# Refining a minibinder against dUTPase

The target is deoxyuridine 5'-triphosphate nucleotidohydrolase (dUTPase).

Target sequence: MAIVKVINKSKNNLPQYETIGSAGMDVRADIAENMELAPMQRALVPTGLFVEIPQGYEMQVRPRSGLAIKKGITLVNSPGTIDSDYRGEIKVIVINLSTESQIVEPAERIAQLVVAKYEKVEWESSEALAESDRGAGGFGSTGKN

Starting binder, 63 residues: NTLTREDFDRLLREVLEALDRWGEAYDANGEDDDAPAVAAAHREFERAKDELLDRYFAWLASQ

Folding the sequences together gives this model.
Amino acid sequence: MAIVKVINKSKNNLPQYETIGSAGMDVRADIAENMELAPMQRALVPTGLFVEIPQGYEMQVRPRSGLAIKKGITLVNSPGTIDSDYRGEIKVIVINLSTESQIVEPAERIAQLVVAKYEKVEWESSEALAESDRGAGGFGSTGKN
Amino acid sequence: NTLTREDFDRLLREVLEALDRWGEAYDANGEDDDAPAVAAAHREFERAKDELLDRYFAWLASQ
């Protein structure tokens, strides 16, 4: 379990995991009134959340399936990445891909936040690699360089 | 940075069709994002969206 310090400047409750098996938490819009998006219009939606992500972790911002399917509202950058040294407000860039005007309401769940651990790489130069059953074949195993 | 009206309409149609397929898979699989069919449809939507937005934003920047 990662401990993330948070400052919440919104009137919304902190994001929570819906079930014990959930990998992410829905984050809500921190806006005072309805935000209308015309077709192809994008907007930067504040969340009122400021986080300190511990080193070795990243936070991803992912679209909500329900918002995309029901309103055609999705994220411009998917997934977005919040690095461990970022201290600014979490903001979500949304776009309306439907053919009609859509509304983002105050406190509406607009994205999913996922915290994931990552490994940093330290290169070890080599003249040979160990053999494997797959060798240089298979999906995604293109020759280096 | 060329994006004809026909290109935009085609790319947007492809996005909307992928969105429909994603919604159908989502509904058919109990709204389970992790179901293989739902995850696959979601990835197809994201690919179509990325192509549309890459072309569209490049065109906007050139105006």

All structures and binding effects here are computed, and none has been tested experimentally.

## L12→E and L16→Y

On the binder's first helix, L12 grazes target L97, and L16 grazes target L97, S98 and T99. Is replacing both predicted to enhance affinity, harm it or leave it unchanged?

It harms it greatly, leaving no reliable pose. Charge beside a leucine or extra bulk could be responsible.

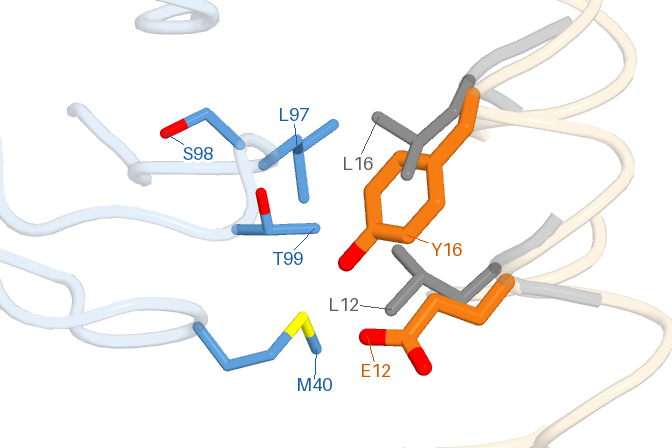
L12→E and L16→Y near target M40, L97, S98 and T99, with old side chains gray, new ones orange and target residues blue. Dashes in these pictures mark polar contacts in a single prediction; a bond that most other predictions lack is treated as absent in the text.

## L52→I and L60→A

On the second helix, L52 brushes target M40 and L97, and L60 brushes target R42. True or false: these replacements favor predicted binding?

False; they strongly disfavor it, and the pose becomes uncertain. Such light contacts don't explain the loss.

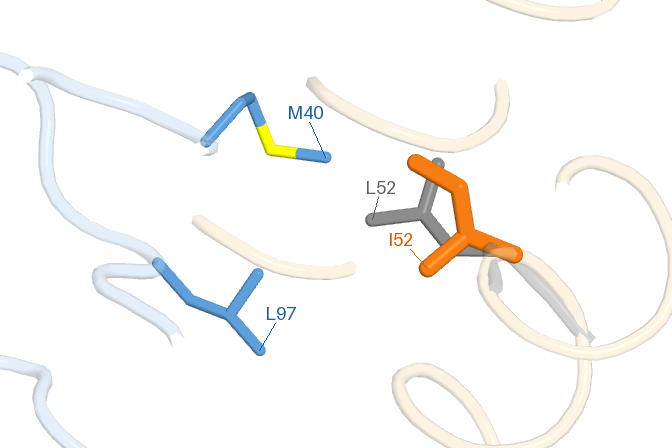
L52→I beside target M40 and L97.

## F45→I and Y56→L

Binder F45 rests against target T74 and L97, and binder Y56 against target M40. Does this candidate attach better in the model?

No, far less well, with no dependable placement. Smaller aliphatic side chains may not cover what the rings did.

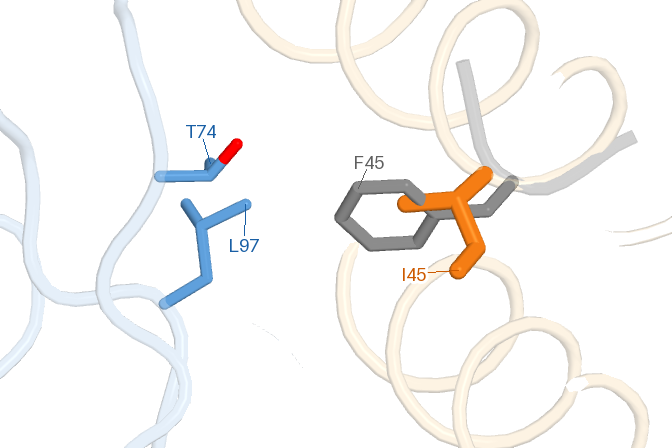
F45→I, overlaid on the earlier pose, beside target T74 and L97.

## F45→M and K49→I

Alongside F45's packing, binder K49 hydrogen-bonds to the target's L75 backbone and lies against its L97. How should we classify this pair's predicted effect?

Highly detrimental, with no convincing pose. Isoleucine cannot make lysine's hydrogen bond, though losing the ring may also matter.

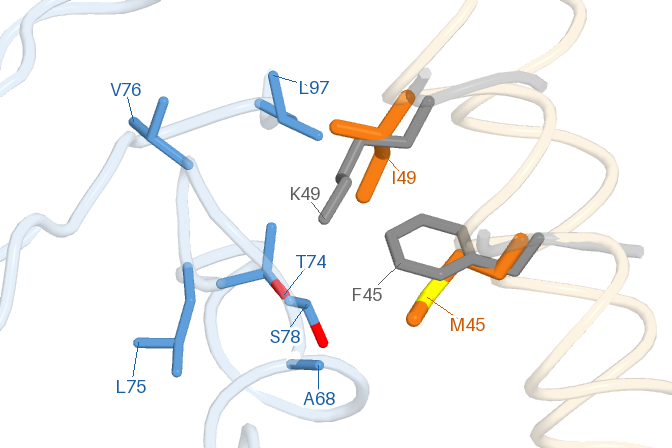
F45→M and K49→I, overlaid on the earlier pose, near target T74, L75 and L97.

## L12→E and E46→L

Binder L12 skims target L97, while E46, on the second helix, skims target P63, T74 and S78. True or false: this pair should favor binding?

False; the prediction is far worse and the pose unsettled. Both candidates carrying E12 fare badly, but neither isolates it.

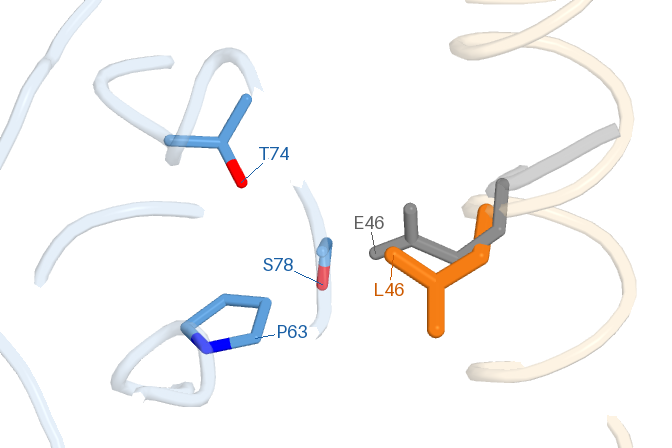
E46→L near target P63, T74 and S78.

## H42→F and E51→R

On the second helix, H42 only grazes target P63, and E51 has no lasting target contact. Is attachment predicted to improve?

Yes, and this becomes the working design. F42 packs against target P63, binder E46 gains a hydrogen bond to target S78, and R51 still makes no steady contact. An aromatic face against proline is a plausible reason, although the replacements aren't separated.

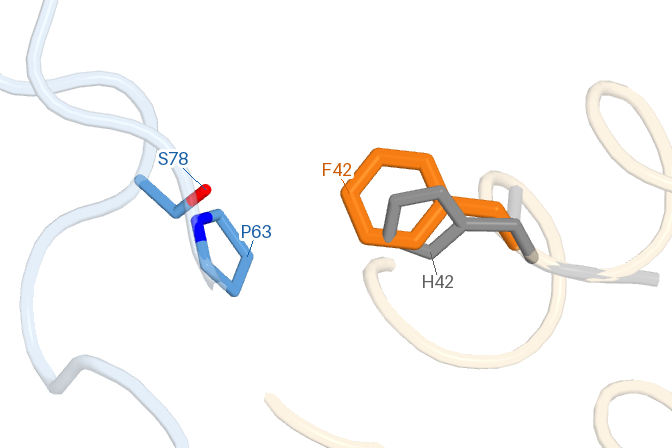
H42→F near target P63 and S78.

## K49→L

This replacement alone removes the lysine that meets the target's L75 backbone and L97. Is the modeled effect enhancing, neutral or detrimental?

Severely detrimental; no trustworthy pose remains. Leucine offers greasy surface but no donor for a backbone carbonyl, suggesting that lysine's amine anchors the interface.

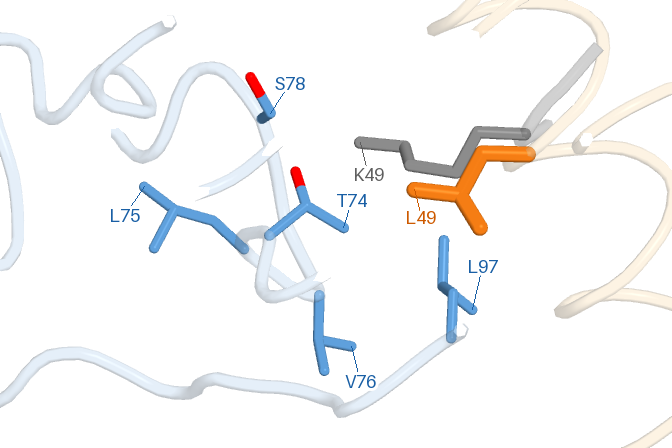
K49→L near target L75, V76 and L97.

## D33→E and F42→M

D33, in the binder's loop, hydrogen-bonds to target S65, and binder F42 covers target P63. True or false: these replacements favor computed binding?

False; they disfavor it. E33 keeps the bond and adds packing on S65, but M42 loses hold of P63, and binder E46's bond to target S78 disappears. That points toward the missing ring, without proving it.

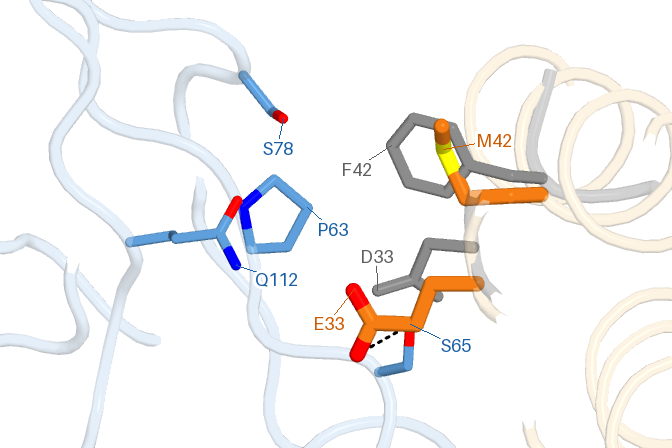
D33→E and F42→M near target P63, S65 and S78.

## W22→V and K49→M

W22, on the first helix, lies across target S65, A68 and I69, while K49 holds the target's L75 backbone. Does the model show better attachment?

No, much poorer, without a credible pose. Methionine has roughly lysine's shape but lacks its amine, and valine offers far less surface than tryptophan.

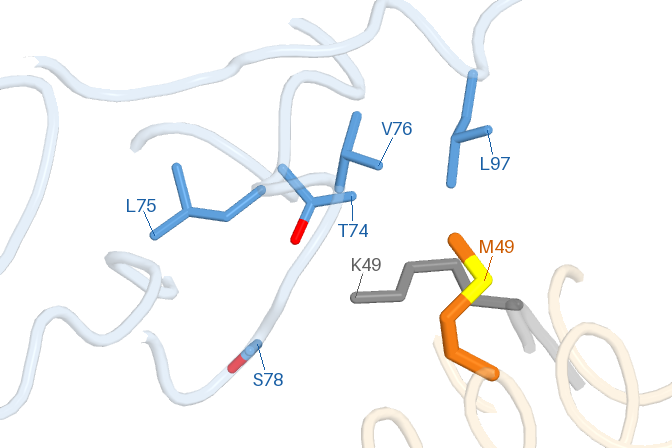
K49→M near target L75, V76 and L97.

## Y26→Q and F57→Y

Binder Y26 packs against target S65 and I69, and binder F57 against target R42 and V76. Which way does predicted affinity move?

Sharply down. Q26 hydrogen-bonds to S65 and still meets I69, while Y57 bonds to and packs against R42 but loses V76. The new polar contacts apparently don't repay the lost nonpolar packing.

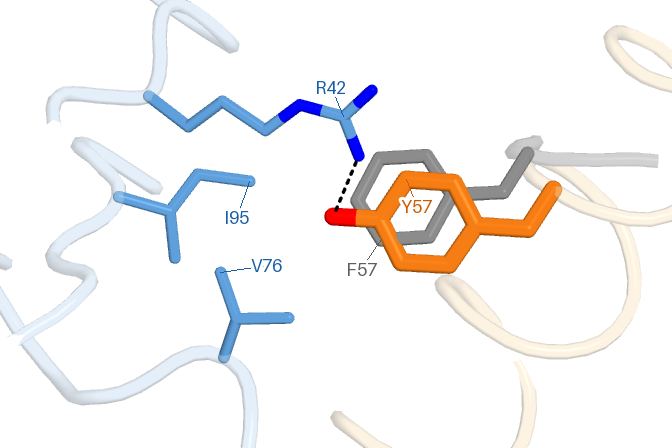
F57→Y near target R42, V76 and I95.

## Y26→W

Here only the tyrosine over target S65 and I69 changes. True or false: tryptophan is expected to favor binding?

True, and W26 joins the working design. It keeps both contacts and also reaches target G66 and K70. The broader ring probably covers more of this helix, where glycine leaves room for a close approach.

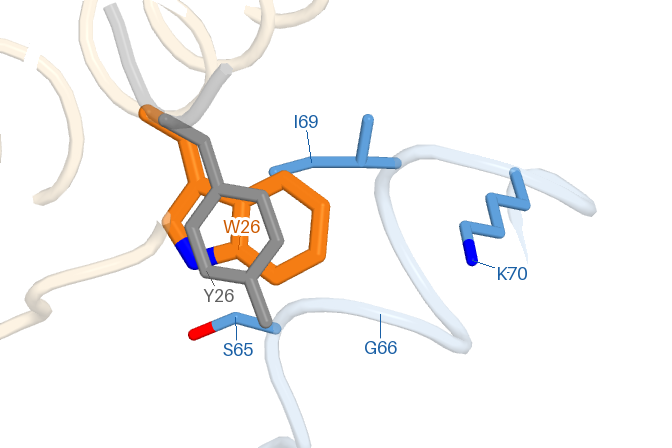
Y26→W against target S65, G66, I69 and K70.

## L12→H and E31→R

Binder L12 lightly touches target L97, and E31, in the loop, has no persistent target contact. Does the candidate attach better in the prediction?

Yes, and both replacements carry forward. H12 hydrogen-bonds to the L97 backbone, and binder V15 now packs against L97. R31 sits near target K70, a pairing of like charges, so histidine seems the likelier contributor.

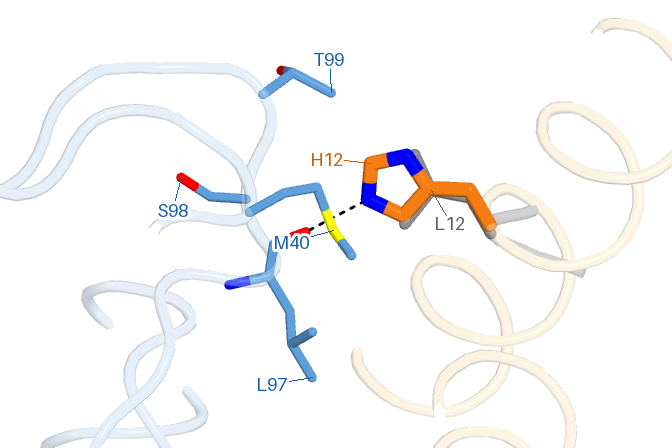
L12→H near target M40, L97, S98 and T99.

## W26→Y and R31→W

In the working design, W26 covers target S65, G66 and I69, and R31 lies near target K70. Is this pair computed to help, hurt or do neither?

It hurts. Y26 hydrogen-bonds to S65 and retains I69 but gives up G66, W31 merely brushes I69, and binder D33 loses its S65 bond. Binder L19 and L53 gain packing on target A68 and I95, respectively, but this apparently cannot compensate.

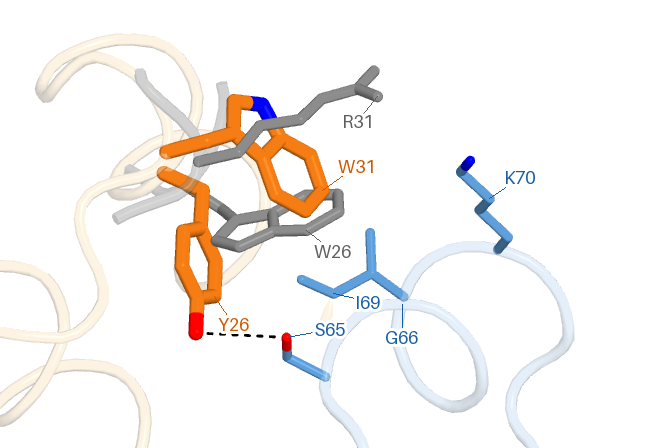
W26→Y and R31→W near target S65, G66, I69 and K70.

## L16→N and L53→S

Binder L16 grazes target L97, S98 and T99, and binder L53 grazes target M40, V76, I95 and L97. True or false: polar replacements favor modeled binding?

False, by a wide margin. N16 bonds to the L97 backbone, but S53 makes no steady contact. Binder H12 picks up target M40, and binder F57 shifts from target V76 to I95. The leucines may support the hydrophobic interface more than their light contacts suggest.

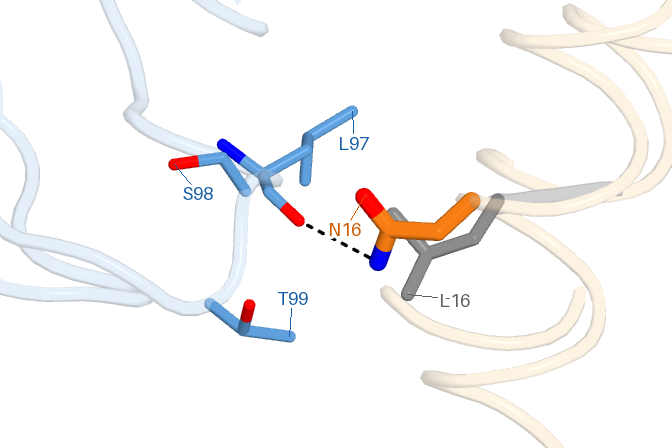
L16→N near target L97, S98 and T99.

## H12→L and W22→Y

Binder H12 bonds to the target's L97 backbone, and W22 spans target S65, A68 and I69. Is attachment expected to get better?

No, it gets far worse. L12 only skims L97, binder F45 loses L97, and Y22 loses A68, which binder L19 picks up. Both the missing bond and the smaller ring could contribute.

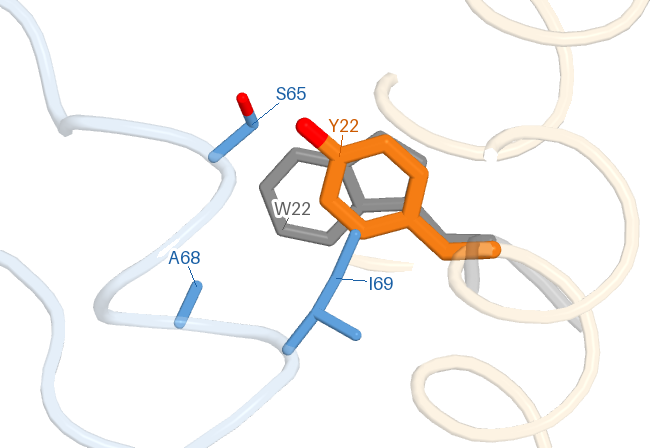
W22→Y beside target S65, A68 and I69.

## G23→L

G23, on the binder's first helix, just reaches target I69. What is leucine's predicted effect on affinity?

Strongly detrimental. L23 packs against I69, but binder W26 loses target G66, and binder R31 moves away from target K70. Glycine probably leaves space that lets the helices sit close together.

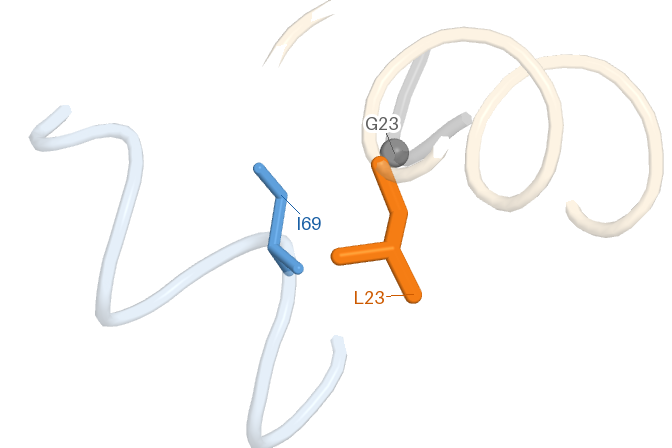
G23→L beside target I69.

## L19→Y and K49→E

Binder L19 rests on target I69, while K49 meets the target's L75 backbone and L97. True or false: this pair favors predicted binding?

False; it strongly disfavors it, and no reliable pose emerges. Glutamate presents a negative charge where the backbone likely needs a donor, and tyrosine may add crowding.

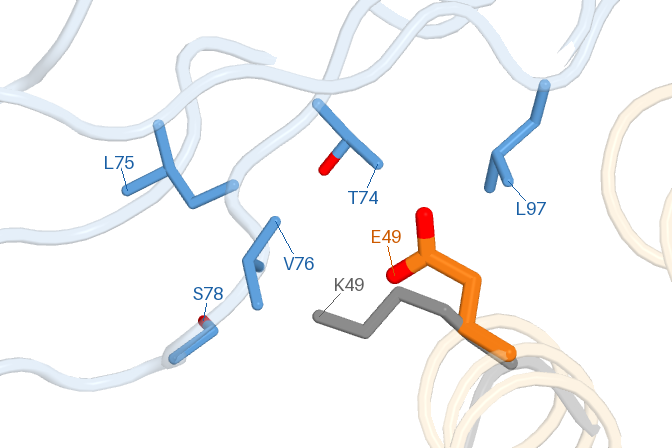
K49→E, overlaid on the earlier pose, near target L75, V76 and L97.

## F8→Q and W26→H

F8, on the first helix, packs against target M40, and W26 against target S65, G66 and I69. Does the binder attach better in the model?

No, far less well. Q8 has no lasting contact and H26 keeps only I69. Binder H12 gains target M40, and R31 leaves target K70. Shrinking the aromatic surface at both sites is the likely cost.

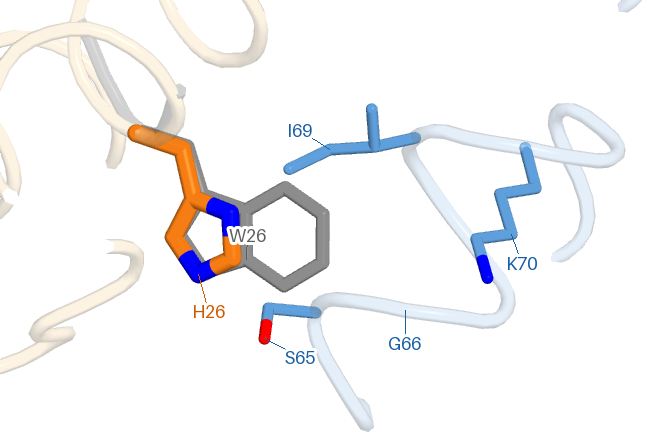
W26→H near target S65, G66, I69 and K70.

## What this target wants

The best design combines H42→F, E51→R, Y26→W, L12→H and E31→R. It is predicted to bind far better than the start, with a confidently modeled interface.

Final sequence: NTLTREDFDRLHREVLEALDRWGEAWDANGRDDDAPAVAAAFREFERAKDRLLDRYFAWLASQ

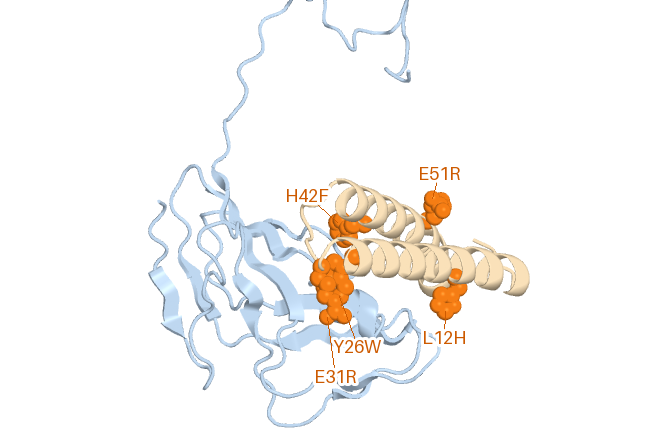
The final complex, with the target pale blue, the binder pale orange and the replaced side chains as orange spheres.

The predictions favor broad aromatic coverage. Binder W22 and W26 lie along the target's S65–I69 helix, with glycine at binder position 23 leaving room. Binder F42 meets target P63, F45 meets target T74 and L97, and F57 meets target R42 and V76. Binder F8, L52 and Y56 surround target M40.

They also favor well-placed hydrogen bonds, most clearly from binder K49 to the target's L75 backbone. Binder H12 bonds to the target's L97 backbone, D33 to target S65 and E46 to target S78. Neither new arginine has a demonstrated benefit.

The models argue against replacing K49, adding bulk at position 23 or shrinking W26. Evidence from paired replacements also cautions against glutamate at position 12, smaller side chains at the other aromatic sites, and trading hydrophobic packing for extra hydrogen bonds.